# Side-chain swaps in a nanobody against protein phosphatase 5

Target, from the protein phosphatase 5 catalytic subunit of Amniota: AKDYENAIKFYSQAIELNPSNAIYYGNRSLAYLRTECYGYALADATRAIELDKKYIKGYYRRAASNMALGKFRAALRDYETILSGSVGQGEGPGP

Starting nanobody, numbered sequentially along the chain: QVQLVESGGGLVQAGGSLRLSCTASGYISSPDLMAWYRQAPGKERELVAAIFIDGTKLYADSVKGRFTISRDNTKNTVSLQMDSLKPEDTAVYYCNAMDFGGWDRDPRDFWGQGTQVTVSS

Folding the sequences together gives this model.
Amino acid sequence: AKDYENAIKFYSQAIELNPSNAIYYGNRSLAYLRTECYGYALADATRAIELDKKYIKGYYRRAASNMALGKFRAALRDYETILSGSVGQGEGPGP
Amino acid sequence: QVQLVESGGGLVQAGGSLRLSCTASGYISSPDLMAWYRQAPGKERELVAAIFIDGTKLYADSVKGRFTISRDNTKNTVSLQMDSLKPEDTAVYYCNAMDFGGWDRDPRDFWGQGTQVTVSS
């Protein structure tokens, strides 16, 4: 919990310096998920995906946020995107 | 090192059942996602079923109502119960495990060697 609160501060500062880095939003989204701030987690995951449509963690963070908020159909759509390999991971014969 | 060990494949008559099992050894924590894919000769590998760590399940339309995926997170084991098998289900079935990593690591995915399922008419 304390580690996640410190992560929120760190990534908020990083976003101030570079607001176009999808990873900063994705990591802040994770920290918000772990501190049960699901609305903030959803917003950051959405922003991360807007910045990088191939950022697979963004879809996972948004699905987890929507699951926690009871928005199951929206979460399922993101899980389907992860599984389709449309974000460049896990498709084909494997490693 | 993570290794996926599959079992349960074989030859079965149409209408029959098989249960596939796969354990992801070498994991410290549970994978975020475990899944079964299949590949028939001359076809691309396709998703059969997936189960996320939160218990969410997804199935290909062709297997809904006939296949059931489940997982045991304490043993990192995923199972696929396959009922009412059809010749069209004949394929090599692959176990997949994926974790998306925390904030300091890229996602990893891992694949088993595959197990043959043959459904005779």

All structures here were modeled, and every effect on binding is a prediction rather than a measurement.

## Round 1: F100→D

Scoring F100→D suggested far poorer binding than the starting design. In CDR3, F100 had packed against the target's I56, Y60 and I82 while its backbone hydrogen-bonded to K57. With aspartate, no reliable pose emerged, probably because a small, charged group cannot replace a ring on this largely nonpolar patch.

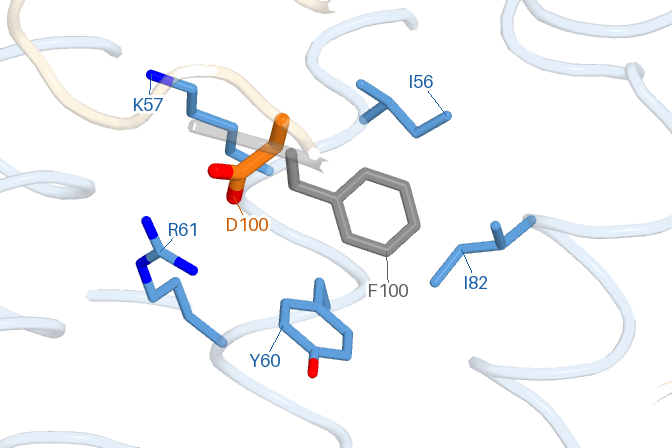
F100→D laid onto the earlier pose, with the old side chain gray, the new one orange, and target residues I56, K57, Y60, R61 and I82 blue. Dashes in these pictures mark polar contacts in a single prediction; some don't hold up in repeat predictions, and the text doesn't count them.

## Round 2: G101→P

Relative to the running best, G101→P seemed to strongly disfavor complex formation. This CDR3 glycine had made a backbone hydrogen bond to the target's R61, and the variant could not be placed with confidence. Proline restricts the backbone and lacks an amide hydrogen, either of which might have upset the loop.

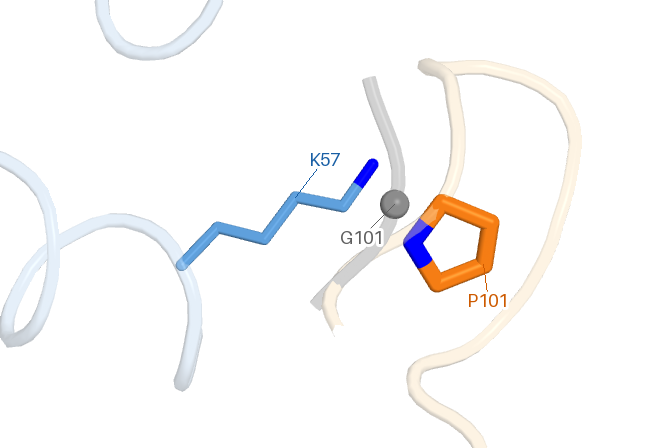
G101→P laid onto the earlier pose, beside target K57.

## Round 3: L58→I

The L58→I variant was predicted to bind better, and it became the running best. Both side chains at this CDR2 position lay against the target's L76, Y79, E80 and L83, but the binder's D54 now also packed on Y79. Isoleucine branches closer to the backbone and may have fitted the same helical surface more snugly.

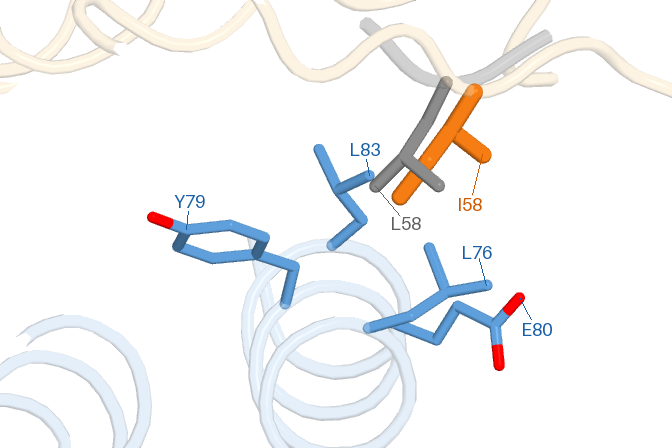
L58→I against target L76, Y79, E80 and L83.

## Round 4: D109→E

Per the model, binding after D109→E stayed about level, and the swap was not kept. In CDR3, D109 had touched the target's Q89 and hydrogen-bonded to its backbone. Glutamate instead met S86 and G90 and formed a backbone-to-backbone bond with E91, while the binder's I58 lost target E80. One set of contacts with this glycine-rich stretch was apparently as good as another.

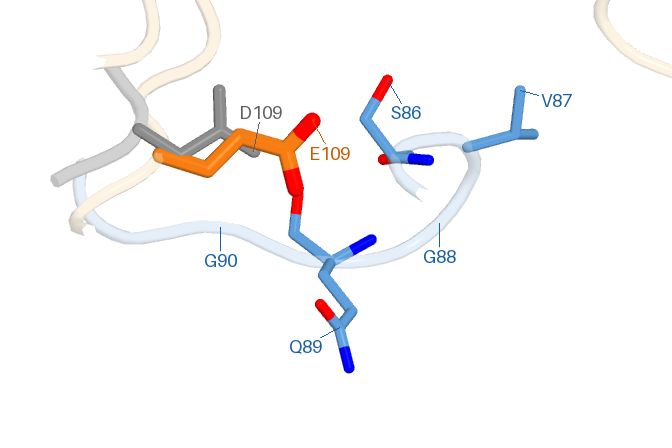
D109→E beside target S86 through G90.

## Round 5: D54→V

D54→V left predicted affinity greatly diminished. The CDR2 aspartate had both packed on and hydrogen-bonded to the target's Y79, whereas valine only grazed M67. The pose shifted: the binder's A50 and F52 lost target L83, and its T56 lost Y79. New contacts, a salt bridge from binder D106 to target K57 and packing of binder P107 on target Y60, did not compensate. The lost hydrogen bond may have helped position CDR2.

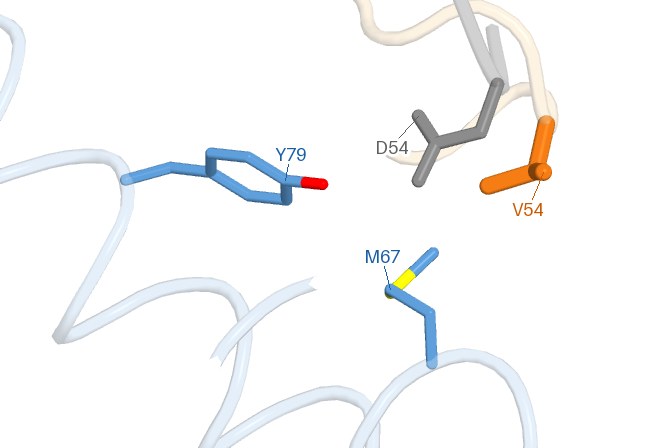
D54→V near target M67 and Y79.

## Round 6: I58→H

Scoring I58→H pointed to much weaker binding. Isoleucine had rested on the target's L76, Y79, E80 and L83, but histidine yielded no dependable pose. A polar ring probably suited this mostly hydrophobic surface far less than leucine or isoleucine did.

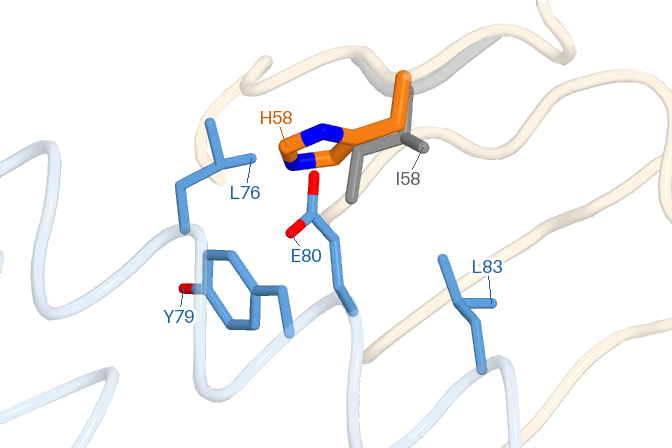
I58→H laid onto the earlier pose, with target L76, Y79, E80 and L83.

## Round 7: F110→I

F110→I seemed to leave complex formation essentially unaffected and was set aside. Neither residue at this CDR3 position touched the target consistently. Elsewhere, binder D54 stopped packing on target Y79 and binder I58 on target E80, at little apparent cost.

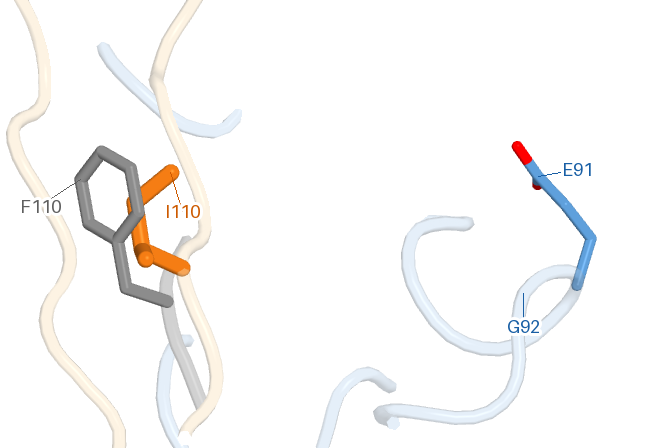
F110→I near target E91 and G92.

## Round 8: F110→Y

Next to the running best, the F110→Y variant was expected to bind about equally well, so phenylalanine stayed. Tyrosine also found no lasting contact with the target, which probably explains why the added hydroxyl mattered so little.

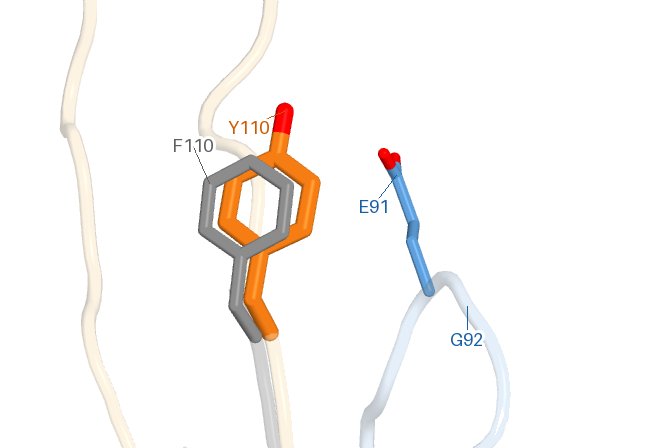
F110→Y near target E91 and G92.

## Round 9: F52→R

Modeled binding moved sharply downward after F52→R. The CDR2 phenylalanine had packed on the target's Y79 and L83. With arginine, the nanobody took a different pose, in which the new side chain merely brushed target Y38 and A68. A flexible, charged residue was likely a poor substitute for a flat, hydrophobic ring.

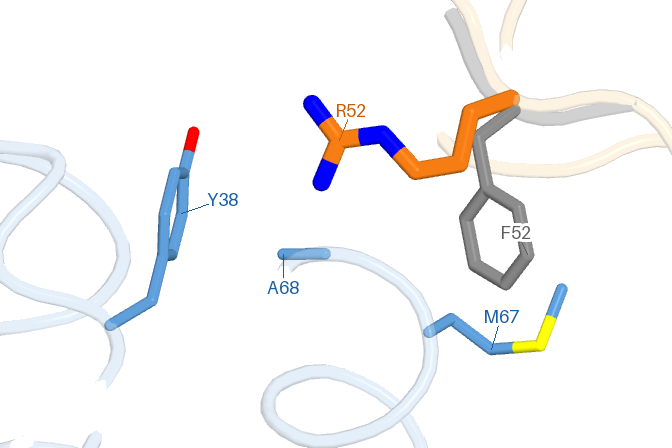
F52→R with the old binder laid onto the new pose, near target Y38, M67 and A68.

## Round 10: T56→S

Predicted affinity fell far below the running best with T56→S. In CDR2, T56 had leaned on the target's Y79, while serine met F72 in a different pose. Serine keeps the hydroxyl but drops a methyl group, suggesting that this small piece of nonpolar bulk helped seat the loop.

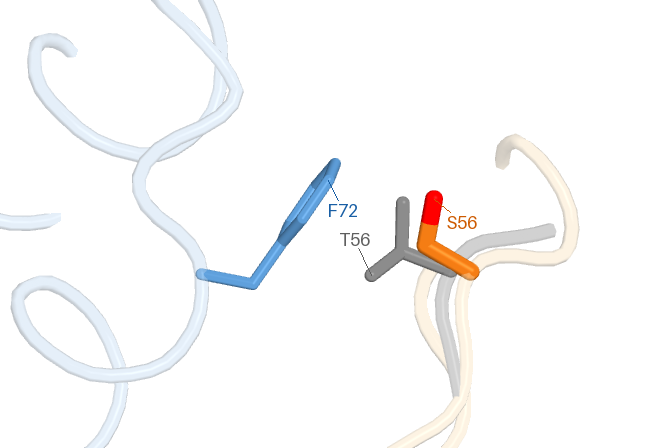
T56→S with the old binder laid onto the new pose, near target F72.

## Round 11: M98→R

Scoring M98→R suggested better binding, and the swap joined I58 in the running best. Near the start of CDR3, methionine had made only glancing contact with the target's I56. Arginine hydrogen-bonded to the backbone of target I82, although binder D54 stopped packing on target Y79. A long hydrogen-bond donor apparently reached a partner that methionine could not use.

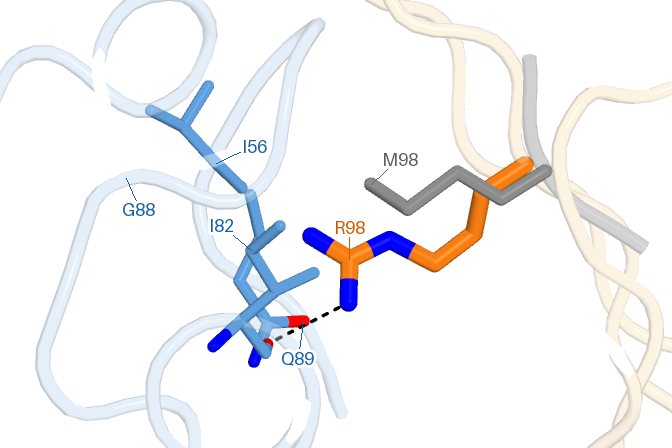
M98→R among target I56, I82, G88 and Q89.

## Round 12: D32→L

Relative to the running best, D32→L appeared to heavily disfavor the complex. In CDR1, D32 had both touched and hydrogen-bonded to the target's Y60. Leucine is similar in shape but cannot make that bond, which may be why no convincing pose was found.

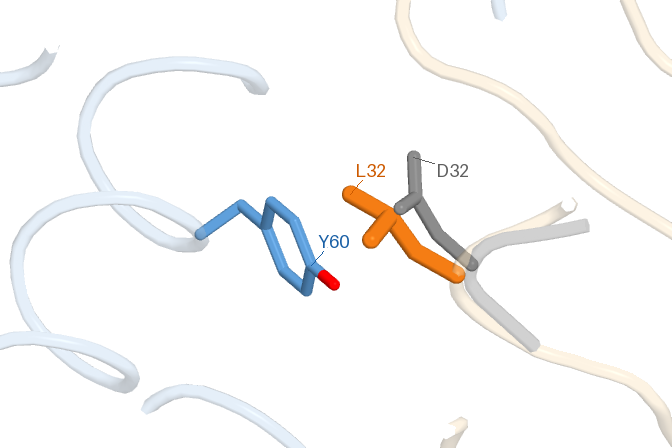
D32→L laid onto the earlier pose, beside target Y60.

## Round 13: P107→R

The P107→R variant was predicted to bind worse than the running best. The CDR3 proline had nestled against the target's I56 and K57, whereas arginine only skimmed K57 and G90. Binder D54 regained its packing on target Y79, but framework residue Y37 lost a hydrogen bond to the backbone of target L83. Proline's compact ring likely fitted better than a positive charge beside a lysine.

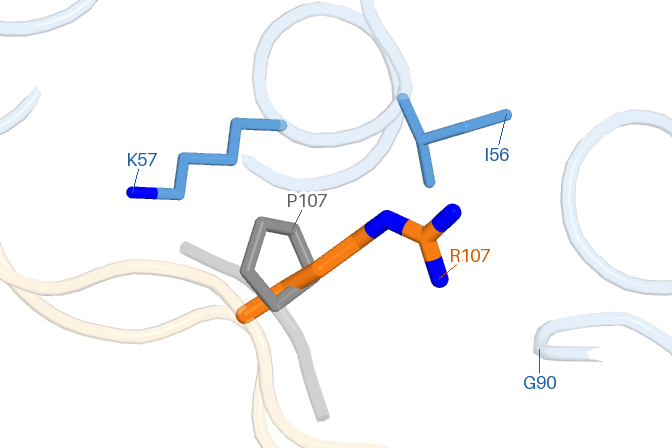
P107→R near target I56, K57 and G90.

## Round 14: D104→E

Per the model, binding moved upward after D104→E, which was carried forward with I58 and R98. D104 had made no stable target contact, but E104 hydrogen-bonded to the target's K57 through its own backbone.

Its CDR3 neighbors changed too. G101 switched its backbone bond from target R61 to K57, and F100 gained one to R61. Binder R105 traded its backbone bond to K57 for packing on target I23, and binder W103 lost target A31. The benefit may have come from resettling the loop, since no salt bridge from the glutamate appeared.

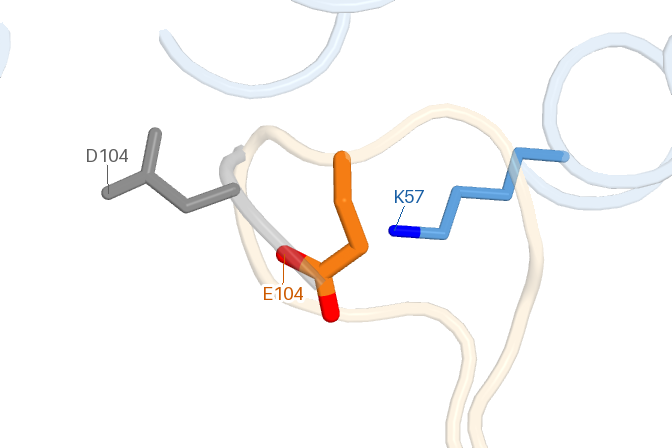
D104→E beside target K57.

## Round 15: R98→I

With R98→I, computed affinity dropped steeply. Isoleucine packed on the target's V87 but could not keep arginine's bond to the I82 backbone. The binder also lost hydrogen bonds from Y37 to target L83 and from F100 to target R61, along with F52's packing on target Y60. Its I58, W103 and R105 recovered contacts with target E80, A31 and K57, respectively, without rescuing it. As with methionine, a nonpolar side chain seemed to serve less well than a long donor.

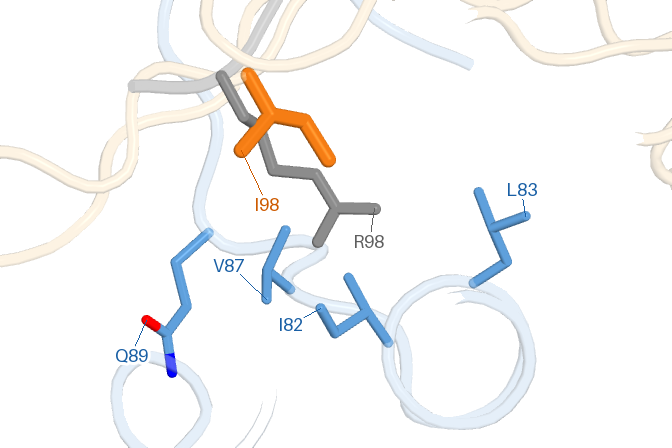
R98→I among target I82, L83, V87 and Q89.

## Round 16: D32→V

Scoring D32→V indicated poorer binding. Valine still packed on the target's Y60 but gave up the hydrogen bond. The binder's F52 also lost Y60, and its Y37 lost the bond to target L83. Together with the leucine result, this implied that position 32 needed its polar interaction as well as packing.

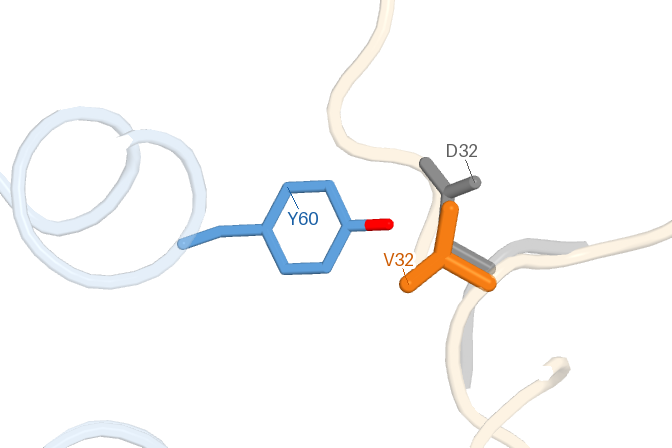
D32→V beside target Y60.

## Round 17: L33→F

Relative to the running best, L33→F seemed to disfavor complex formation. Both residues at this CDR1 position packed on the target's L83, so the contacts did not explain the decline. The larger ring may have crowded a spot shared by several binder side chains.

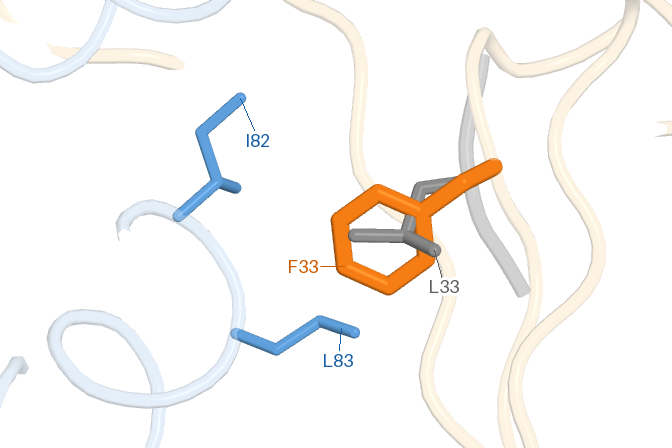
L33→F beside target I82 and L83.

## Round 18: T56→V

The T56→V variant was modeled to bind about as well as the running best and was not adopted. Valine kept the contact with the target's Y79 and added M67. It shares threonine's branched shape but lacks the hydroxyl, while serine had kept only the hydroxyl. Shape therefore seemed to matter more here than polarity.

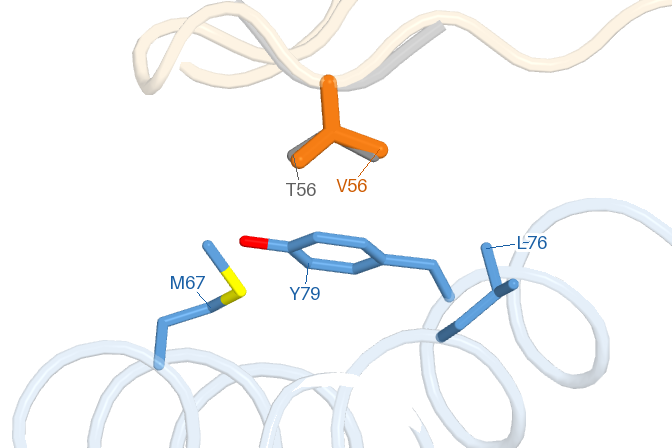
T56→V among target M67, L76 and Y79.

## The overall best design

The best design combined L58→I, M98→R and D104→E. Its interface was modeled with confidence, and it was predicted to bind far better than the starting nanobody.

Final sequence: QVQLVESGGGLVQAGGSLRLSCTASGYISSPDLMAWYRQAPGKERELVAAIFIDGTKIYADSVKGRFTISRDNTKNTVSLQMDSLKPEDTAVYYCNARDFGGWERDPRDFWGQGTQVTVSS

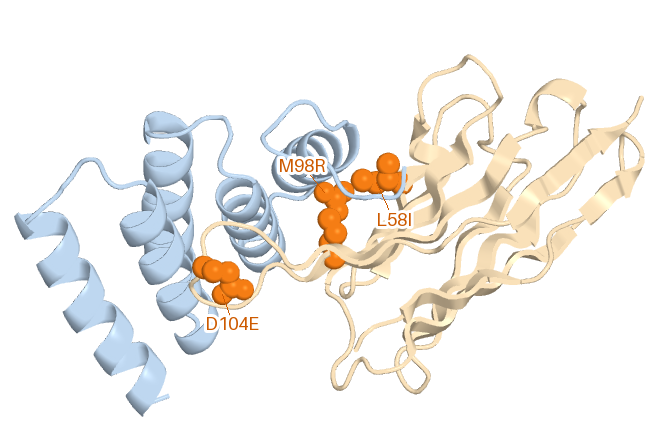
The final complex, with the target pale blue, the binder pale orange, and the side chains that differ from the start as orange spheres.

## What this target wants from a binder

The predictions favored hydrophobic side chains of the appropriate size over the target's helical patch of L76, Y79, I82 and L83, and over neighboring Y60. On the binder, that meant phenylalanine at 52 and 100, leucine at 33, isoleucine at 58, and threonine or valine at 56. Proline at 107 covered target I56 and K57.

They also favored well-placed polar partners: binder D32 for target Y60, binder D54 for target Y79, and binder R98 for the backbone of target I82. With glycine at 101 and glutamate at 104, the CDR3 backbone formed hydrogen bonds to target K57 and R61. In the final model, binder W103 lay against target Y4, A7, Y11, N27 and L30, and binder R105 formed a salt bridge with target D52, though neither position was varied.

Binder positions 109 and 110 tolerated the swaps tried but offered no gain. The predictions argued against charged or polar replacements at 52, 58, 100 and 107, nonpolar ones at 32, 54 and 98, proline at 101, a bulky ring at 33, and trimming position 56 to serine.